Interviewer: The target is an exonuclease domain-containing protein from the Patescibacteria group.

Target sequence: MQRNDLLVWMDLEMTSLRDVLTDKITEIAVVLTDKDLNIVAEGPDIVIQVDQALFDNIPSSARSTHDESGIEAAVAKSTVTAEQAEREILAFLKEHVTPQSAPLCGNSIHMDRHFLCIHMRSVSDYLFYRCIDVSSIKELARRWNQPLYEEAEQRKGIKPHRAKADIMKSIEELRFYRDNFFNI

Starting binder: SAYERWQERIARAFRGVPLADAEAVYRRLGQEVDDDPDLTNDEKEQLFMALLTEFMAFLAANQ

Folding the sequences together gives this model.
């Protein structure tokens, strides 16, 4: 049942990035792949109820992102608490993943890890301490093969800033770099 | 540029700061970045991430 060879892909949306101690997770999703980036399981994608007053005091940069993604309207409809979301994500991980065996994967994923450490500690502690960050590979491609980097960005298009959709784009991005940037 | 001055300020933000003061420094600098009229939205987002990274590194080093 549990496997120790999976990759755990996650994406978090937050009210803003300004203050991890005050800001809250508004959406969280998880997808599992094997080492070859085949999807093994799609986990929950959960929009989390937060105090709507938090949206009244966010930086303009976050307001712009939220207006484009539609996350504020989705949050207004949610009845799922952060604690319930944490339990659901953890239950999914426990069903499929051996404790502390799977790296956390995504883009700029160390930011997501910081928010997990503060707001969903049990999820953070369940994962292996190492990460696979597609943004690191992207930065190497930008420097070492700029035409390839530009092609990857064109294929990716505009991110919707919604959790599961952003995960799927990150997986596709790593597949592209595996096939075109690495000689394996 | 305002962005480059902020990068330098954030890199040194916690130098000599007692652990008990770190949260106040973190929150104050986050608000100052947000309030800076010379920064674009993209620049503010990058600086928020840089500041969080420095804060978390400081906390880890002082535990």
């Amino acid at each position: 049942m549990q496997r120790n060879d999976l990759l755990v892909w996650m994406d978090l949306e937050m009210t803003s990035l300004r203050d991890v101690l005050t800001d809250k997770i508004t959406e969280i999703a998880v997808v599992l792949t094997d080492k070859d980036l085949n999807i093994v399981a799609e986990g929950p994608d959960i929009v989390i109820q937060v105090d709507q007053a938090l949206f009244d005091n966010i930086p303009s940069s976050a307001r712009s992102t939220h207006d484009e993604s539609g996350i504020e309207a989705a949050v207004a409809k949610s009845t799922v608490t952060a604690e319930q979301a944490e339990r659901e994500i953890l239950a999914f991980l426990k069903e499929h993943v051996t404790p502390q065996s799977a790296p956390l994967c995504g883009n700029s994923i160390h930011m997501d890890r910081h928010f997990l450490c503060i707001h969903m500690r049990s999820v953070s502690d369940y994962l292996f301490y190492r990460c696979i960050d597609v943004s690191s590979i992207k930065e190497l491609a930008r420097r070492w093969n700029q035409p390839l980097y530009e092609e990857a960005e064109q294929r990716k298009g505009i991110k919707p800033h919604r959790a599961k959709a952003d995960i799927m784009k990150s997986i596709e991005e790593l597949r592209f770099y595996r096939d075109n940037f690495f000689n394996i | 540029s305002a962005y480059e001055r902020w990068q330098e300020r954030i890199a040194r933000a916690f130098r000599g700061v007692p652990l008990a003061d770190a949260e106040a420094v973190y929150r104050r600098l986050g608000q100052e970045v947000d309030d800076d009229p010379d920064l674009t939205n993209d620049e503010k987002e990058q600086l928020f991430m840089a500041l969080l990274t420095e804060f978390m590194a400081f906390l880890a080093a002082n535990q």

Designer: All structures and binding outcomes here are computed predictions, not laboratory measurements.

Interviewer: Explain what E23->F, M49->L, T53->I and M56->E do to binding.

Designer: They severely impair predicted binding. Originally, E23 in binder helix 2 touches the target's L21, while M49 and M56 in helix 3 meet the target's L17, M111 and H114. The variant has no reliable placement, so the cause is unclear.

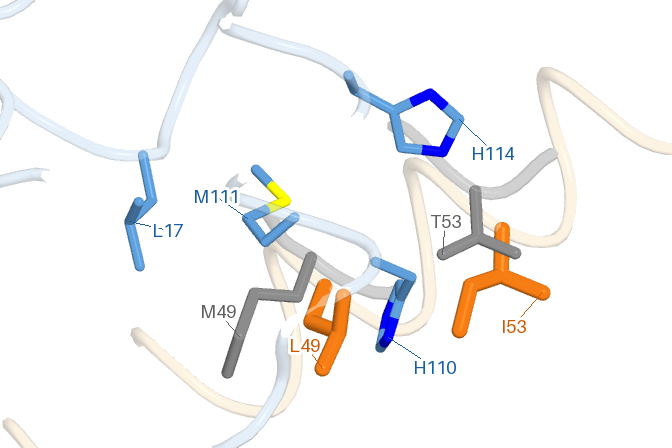
M49->L and T53->I near target L17, H110, M111 and H114, with old side chains gray, new ones orange and target residues blue. The close-ups each come from a single predicted structure, whose polar contacts are dashed; some don't hold up in repeat predictions, and the text doesn't count them.

Interviewer: Judge E23->D, R27->K, L52->I and F55->Y: does binding drop?

Designer: Yes, the prediction drops sharply. Binder position 27 loses its salt bridge to target D19 and hydrogen bond to T22. Position 52 trades target V20 and F115 for L17 and M111, and helix 2 loosens around L21.

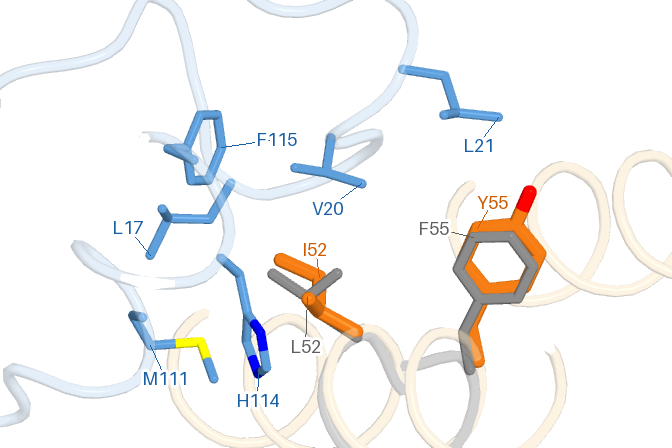
L52->I and F55->Y near target L17, V20, L21, M111, H114 and F115.

Interviewer: Does E23->L, D34->N, F48->Q and L52->S outperform the baseline?

Designer: No, it is predicted to underperform badly, with no dependable pose. Neutralizing D34 forfeits a salt bridge to target R18, and polar replacements for F48 and L52 probably suit the target's greasy L17, V20 and F115 poorly.

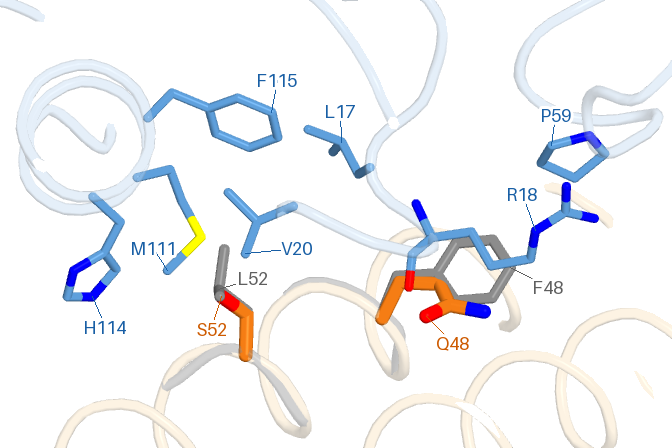
L52->S and F48->Q overlaid on the earlier pose, near target L17, R18, V20 and F115.

Interviewer: What do R27->K and K44->H do?

Designer: They impair predicted binding. Lysine keeps the bridge to target D19 but misses T22, and the binder's Y26 loses side-chain packing with target V20. Position 44 only grazes the target either way.

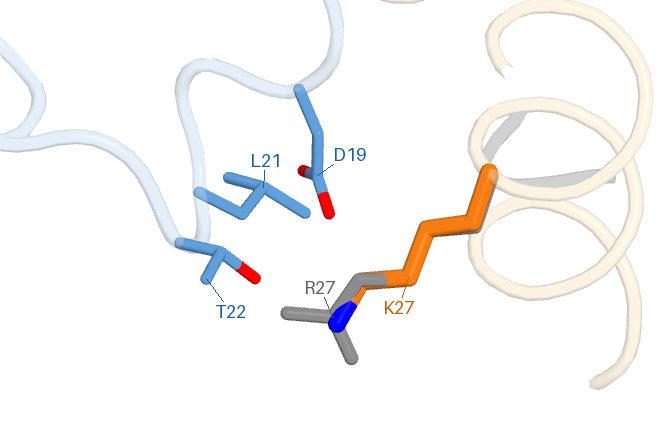
R27->K near target D19, L21 and T22.

Interviewer: Does binding drop with F55->Y and M56->R?

Designer: Yes, modelled binding drops. Arginine keeps target H114 and adds I118, but tyrosine draws away from L21. Its hydroxyl may suit that nonpolar spot poorly, though neither mutation is isolated.

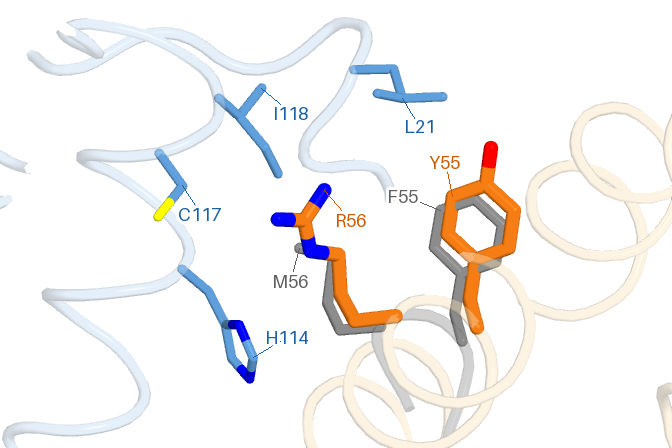
M56->R and F55->Y near target L21, H114, C117 and I118.

Interviewer: Does T53->D outperform the baseline?

Designer: Yes, it is predicted to. Threonine in helix 3 only brushes the target's H110, M111 and H114, whereas aspartate hydrogen-bonds to both histidines. A carboxylate is a good acceptor for their ring NH groups, which likely explains the gain. D53 joins the baseline.

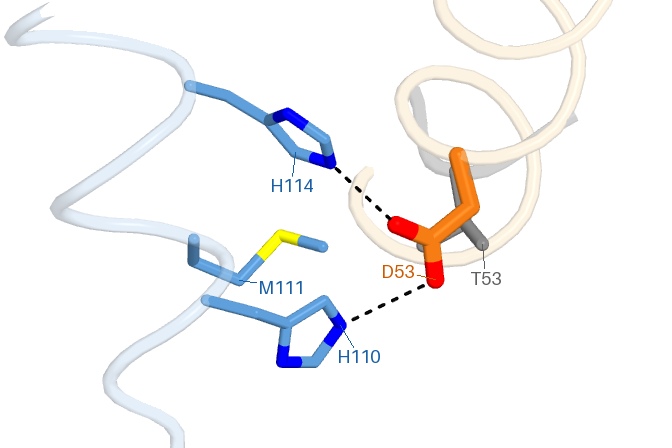
T53->D near target H110, M111 and H114.

Interviewer: Explain the effect of E23->L, Y26->L, M49->F and D53->K.

Designer: They greatly weaken predicted binding, leaving the placement uncertain. Leucine cannot reproduce Y26's hydrogen bond to the target's V20 backbone, and lysine removes the acid facing the histidines. Either could matter.

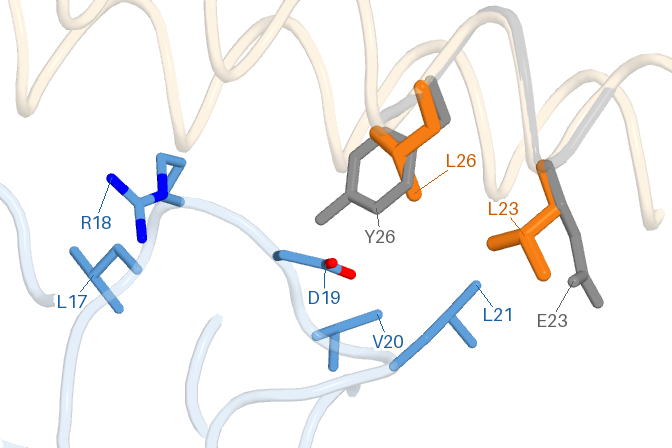
Y26->L and E23->L overlaid on the earlier pose, near target L17 through L21.

Interviewer: Judge Y26->F with N41->L: does binding fall?

Designer: Yes, steeply in the prediction, and no convincing pose emerges. Both remove polar groups from positions that hydrogen-bond to the target, Y26 to V20 and N41 to S60. Hydrophobic bulk apparently cannot compensate.

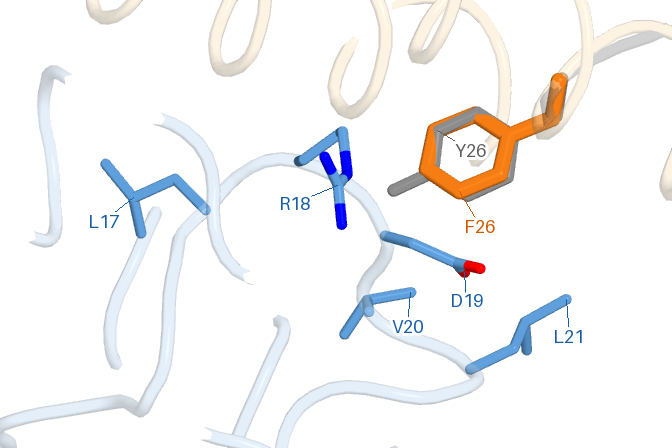
Y26->F overlaid on the earlier pose, near target L17 through L21.

Interviewer: Does N41->D beat the baseline?

Designer: No, they are predicted to perform alike. Aspartate has nearly asparagine's shape and keeps the hydrogen bond to target S60 and the contact with S61. The baseline retains N41.

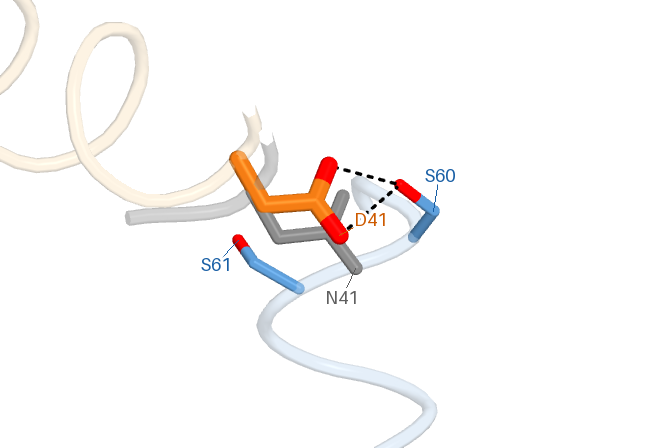
N41->D near target S60 and S61.

Interviewer: What do E23->H, E45->D, M49->F and D53->L do?

Designer: They badly impair predicted binding, with no trustworthy pose. Shortening E45 may put the target's S61 out of hydrogen-bonding reach, and leucine cannot accept bonds from the histidines as D53 does.

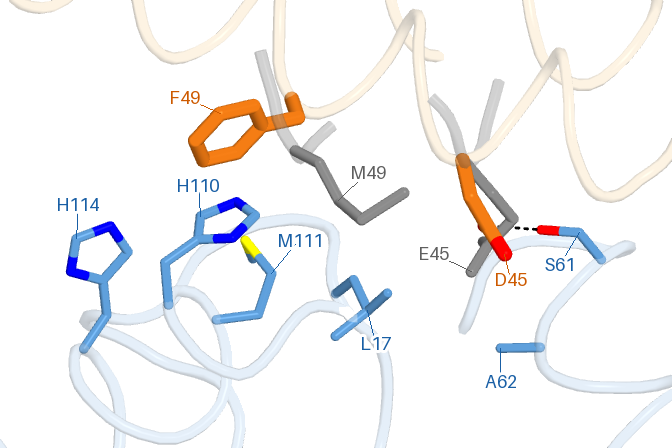
E45->D and M49->F near target L17, S61, H110, M111 and H114.

Interviewer: Does binding drop with R27->K, N41->D, F48->Y and A50->Q?

Designer: No, predicted binding climbs, and all four are carried forward. K27 bonds to target T22 but lacks the D19 bridge. D41 and Y48 keep their predecessors' partners, and position 50 stays off the interface. The contacts don't explain the gain.

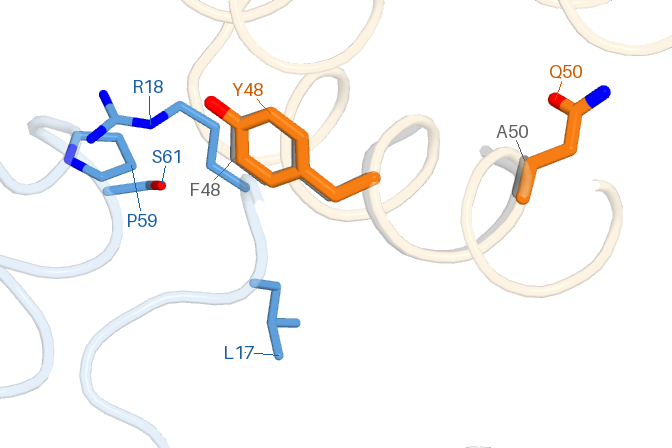
F48->Y and A50->Q near target L17, R18, P59 and S61.

Interviewer: Does G30->I with L52->I outperform that baseline?

Designer: Yes, it outperforms in the prediction, and both stay. In helix 2, glycine scarcely reaches target R18, while isoleucine rests against R18 and D19, plausibly filling a gap. I52 adds target M111 to V20, H114 and F115. The binder's Y26 gains a hydrogen bond to D19, and both Y26 and F55 settle against V20, though D34 and D41 lose some packing. L52->I also appears in an earlier losing trial, so credit belongs to the pair.

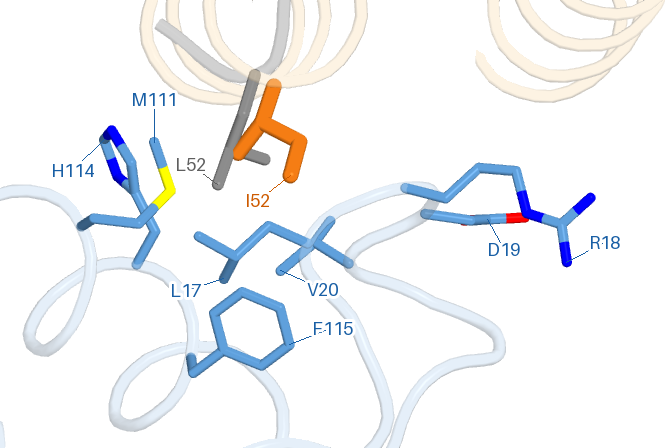
L52->I near target V20, M111, H114 and F115.

Interviewer: Explain what K27->T and D41->E do.

Designer: They strongly impair predicted binding. In this baseline, K27 bridges to target D19 and bonds to T22; short, neutral threonine does neither. Glutamate loses the bond to target S60, perhaps by being too long.

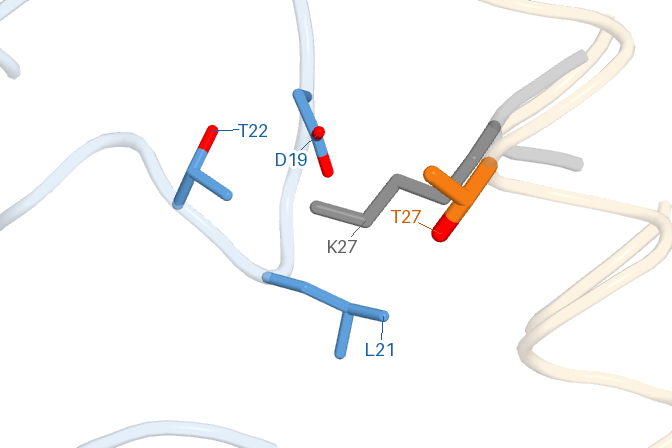
K27->T near target D19, L21 and T22.

Interviewer: Judge E23->A, Y26->F, D34->E and F55->I: does binding drop?

Designer: Yes, the predicted drop is large and the pose unresolved. Losing Y26's hydroxyl is again a suspect, but the other mutations alter residues touching the target's R18, V20 and L21.

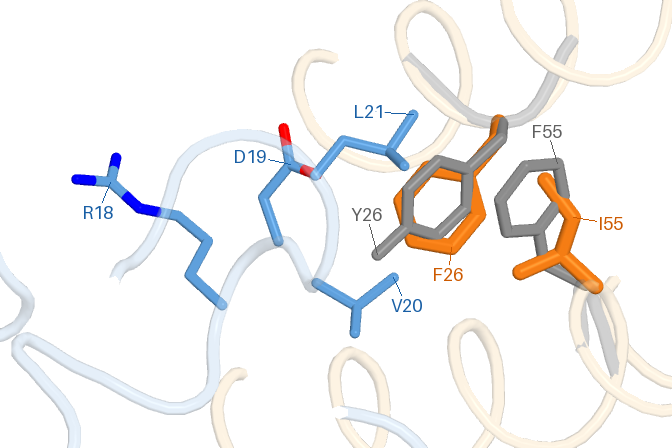
Y26->F and F55->I overlaid on the earlier pose, near target R18 through L21.

Interviewer: Does F55->L outperform the baseline?

Designer: No, their predicted binding is similar. Leucine keeps target L21 but gives up V20, and the binder's Y26 loses its bond to D19. An aromatic ring seems optional here, though F55 stays.

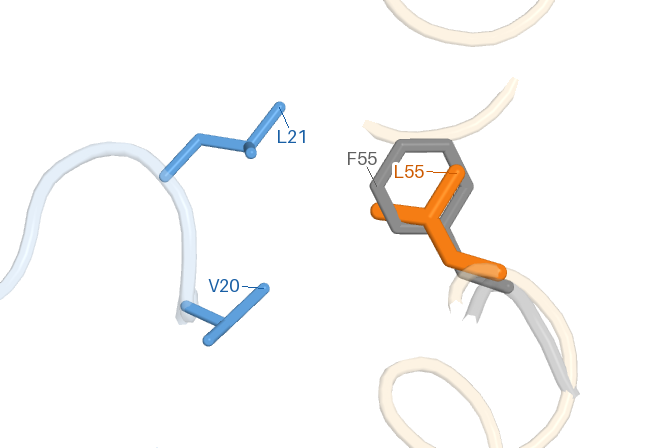
F55->L near target V20 and L21.

Interviewer: What do F55->N and M56->L do?

Designer: They sharply reduce predicted binding, and the binder finds no settled position. Polar asparagine is probably a poor partner for target V20 and L21, while branched leucine may fit H114 and I118 less well than flexible methionine.

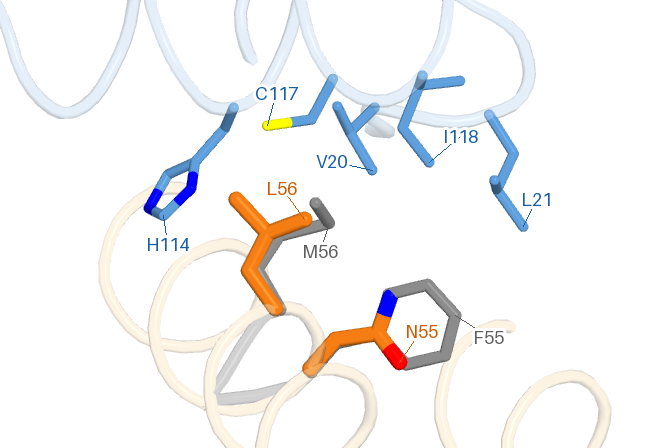
M56->L and F55->N overlaid on the earlier pose, near target V20, L21, H114 and I118.

Interviewer: Does binding fall with I30->K and F55->L?

Designer: Yes, the prediction falls heavily, without a credible pose. Since F55->L alone is tolerated, suspicion falls on I30->K, which replaces a hydrophobic contact with a positive charge beside the target's positive R18.

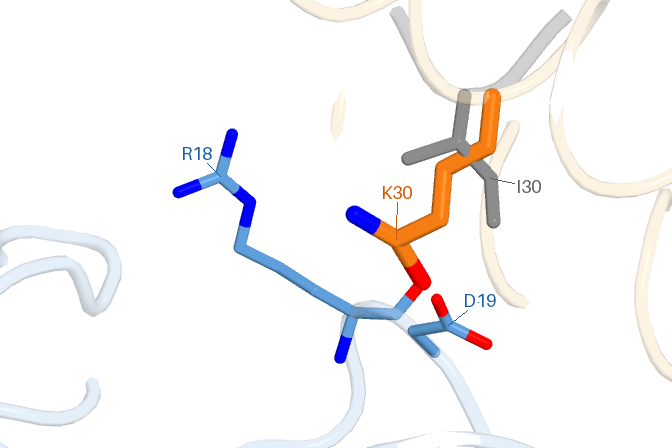
I30->K near target R18 and D19.

Interviewer: Does I30->A, Y48->W, M49->K and I52->A outperform the baseline?

Designer: No, it is predicted to underperform. Tryptophan adds target L17 and P59, but K49 loses L17, A30 loses D19, and A52 keeps only M111. The binder's K27 also loses its salt bridge. The small alanines probably leave the interface underfilled.

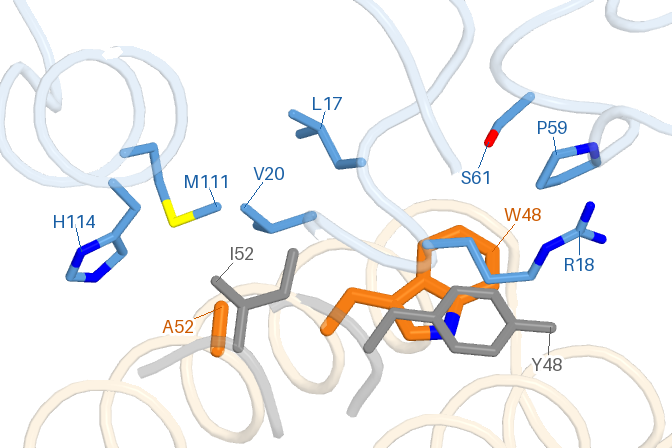
I52->A and Y48->W near target L17, R18, V20, P59, M111 and H114.

Interviewer: Which design is best overall?

Designer: The one carrying R27->K, G30->I, N41->D, F48->Y, A50->Q, L52->I and T53->D. Its predicted binding is far better than the starting design's, with a confidently modelled interface.

Final binder: SAYERWQERIARAFRGVPLADAEAVYKRLIQEVDDDPDLTDDEKEQLYMQLIDEFMAFLAANQ

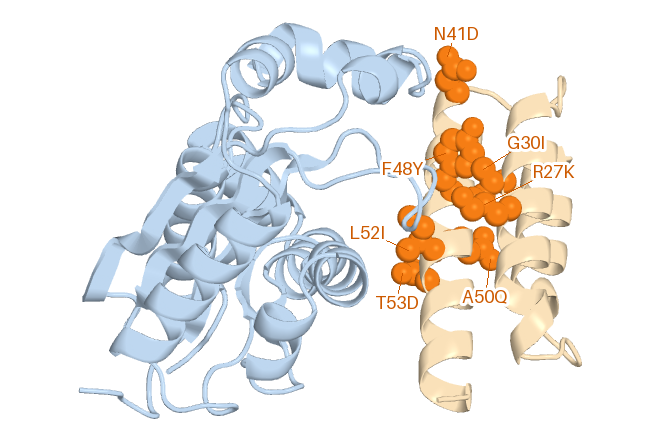
The final complex, with the target pale blue, the binder pale orange and changed side chains as orange spheres.

Interviewer: What does this target want from a binder?

Designer: The predictions favor matching the target's L17 to T22 loop with binder helix 2: tyrosine at 26 for hydrogen bonds, a long positive residue at 27 for D19, isoleucine at 30, and aspartate at 34 for R18.

On helix 3, they favor an aromatic at 48 and hydrophobic residues at 49, 52, 55 and 56, covering the same loop and the target's M111 to I118 stretch. Around these sit hydrogen-bonding groups: aspartate or asparagine at 41 for target S60, glutamate at 45 for S61, and aspartate at 53 for H110 and H114, the only gain traced to a single mutation.

They disfavor removing those polar groups, putting small or polar residues in the hydrophobic patch, and placing lysine at 30, although these warnings rest on combined mutations.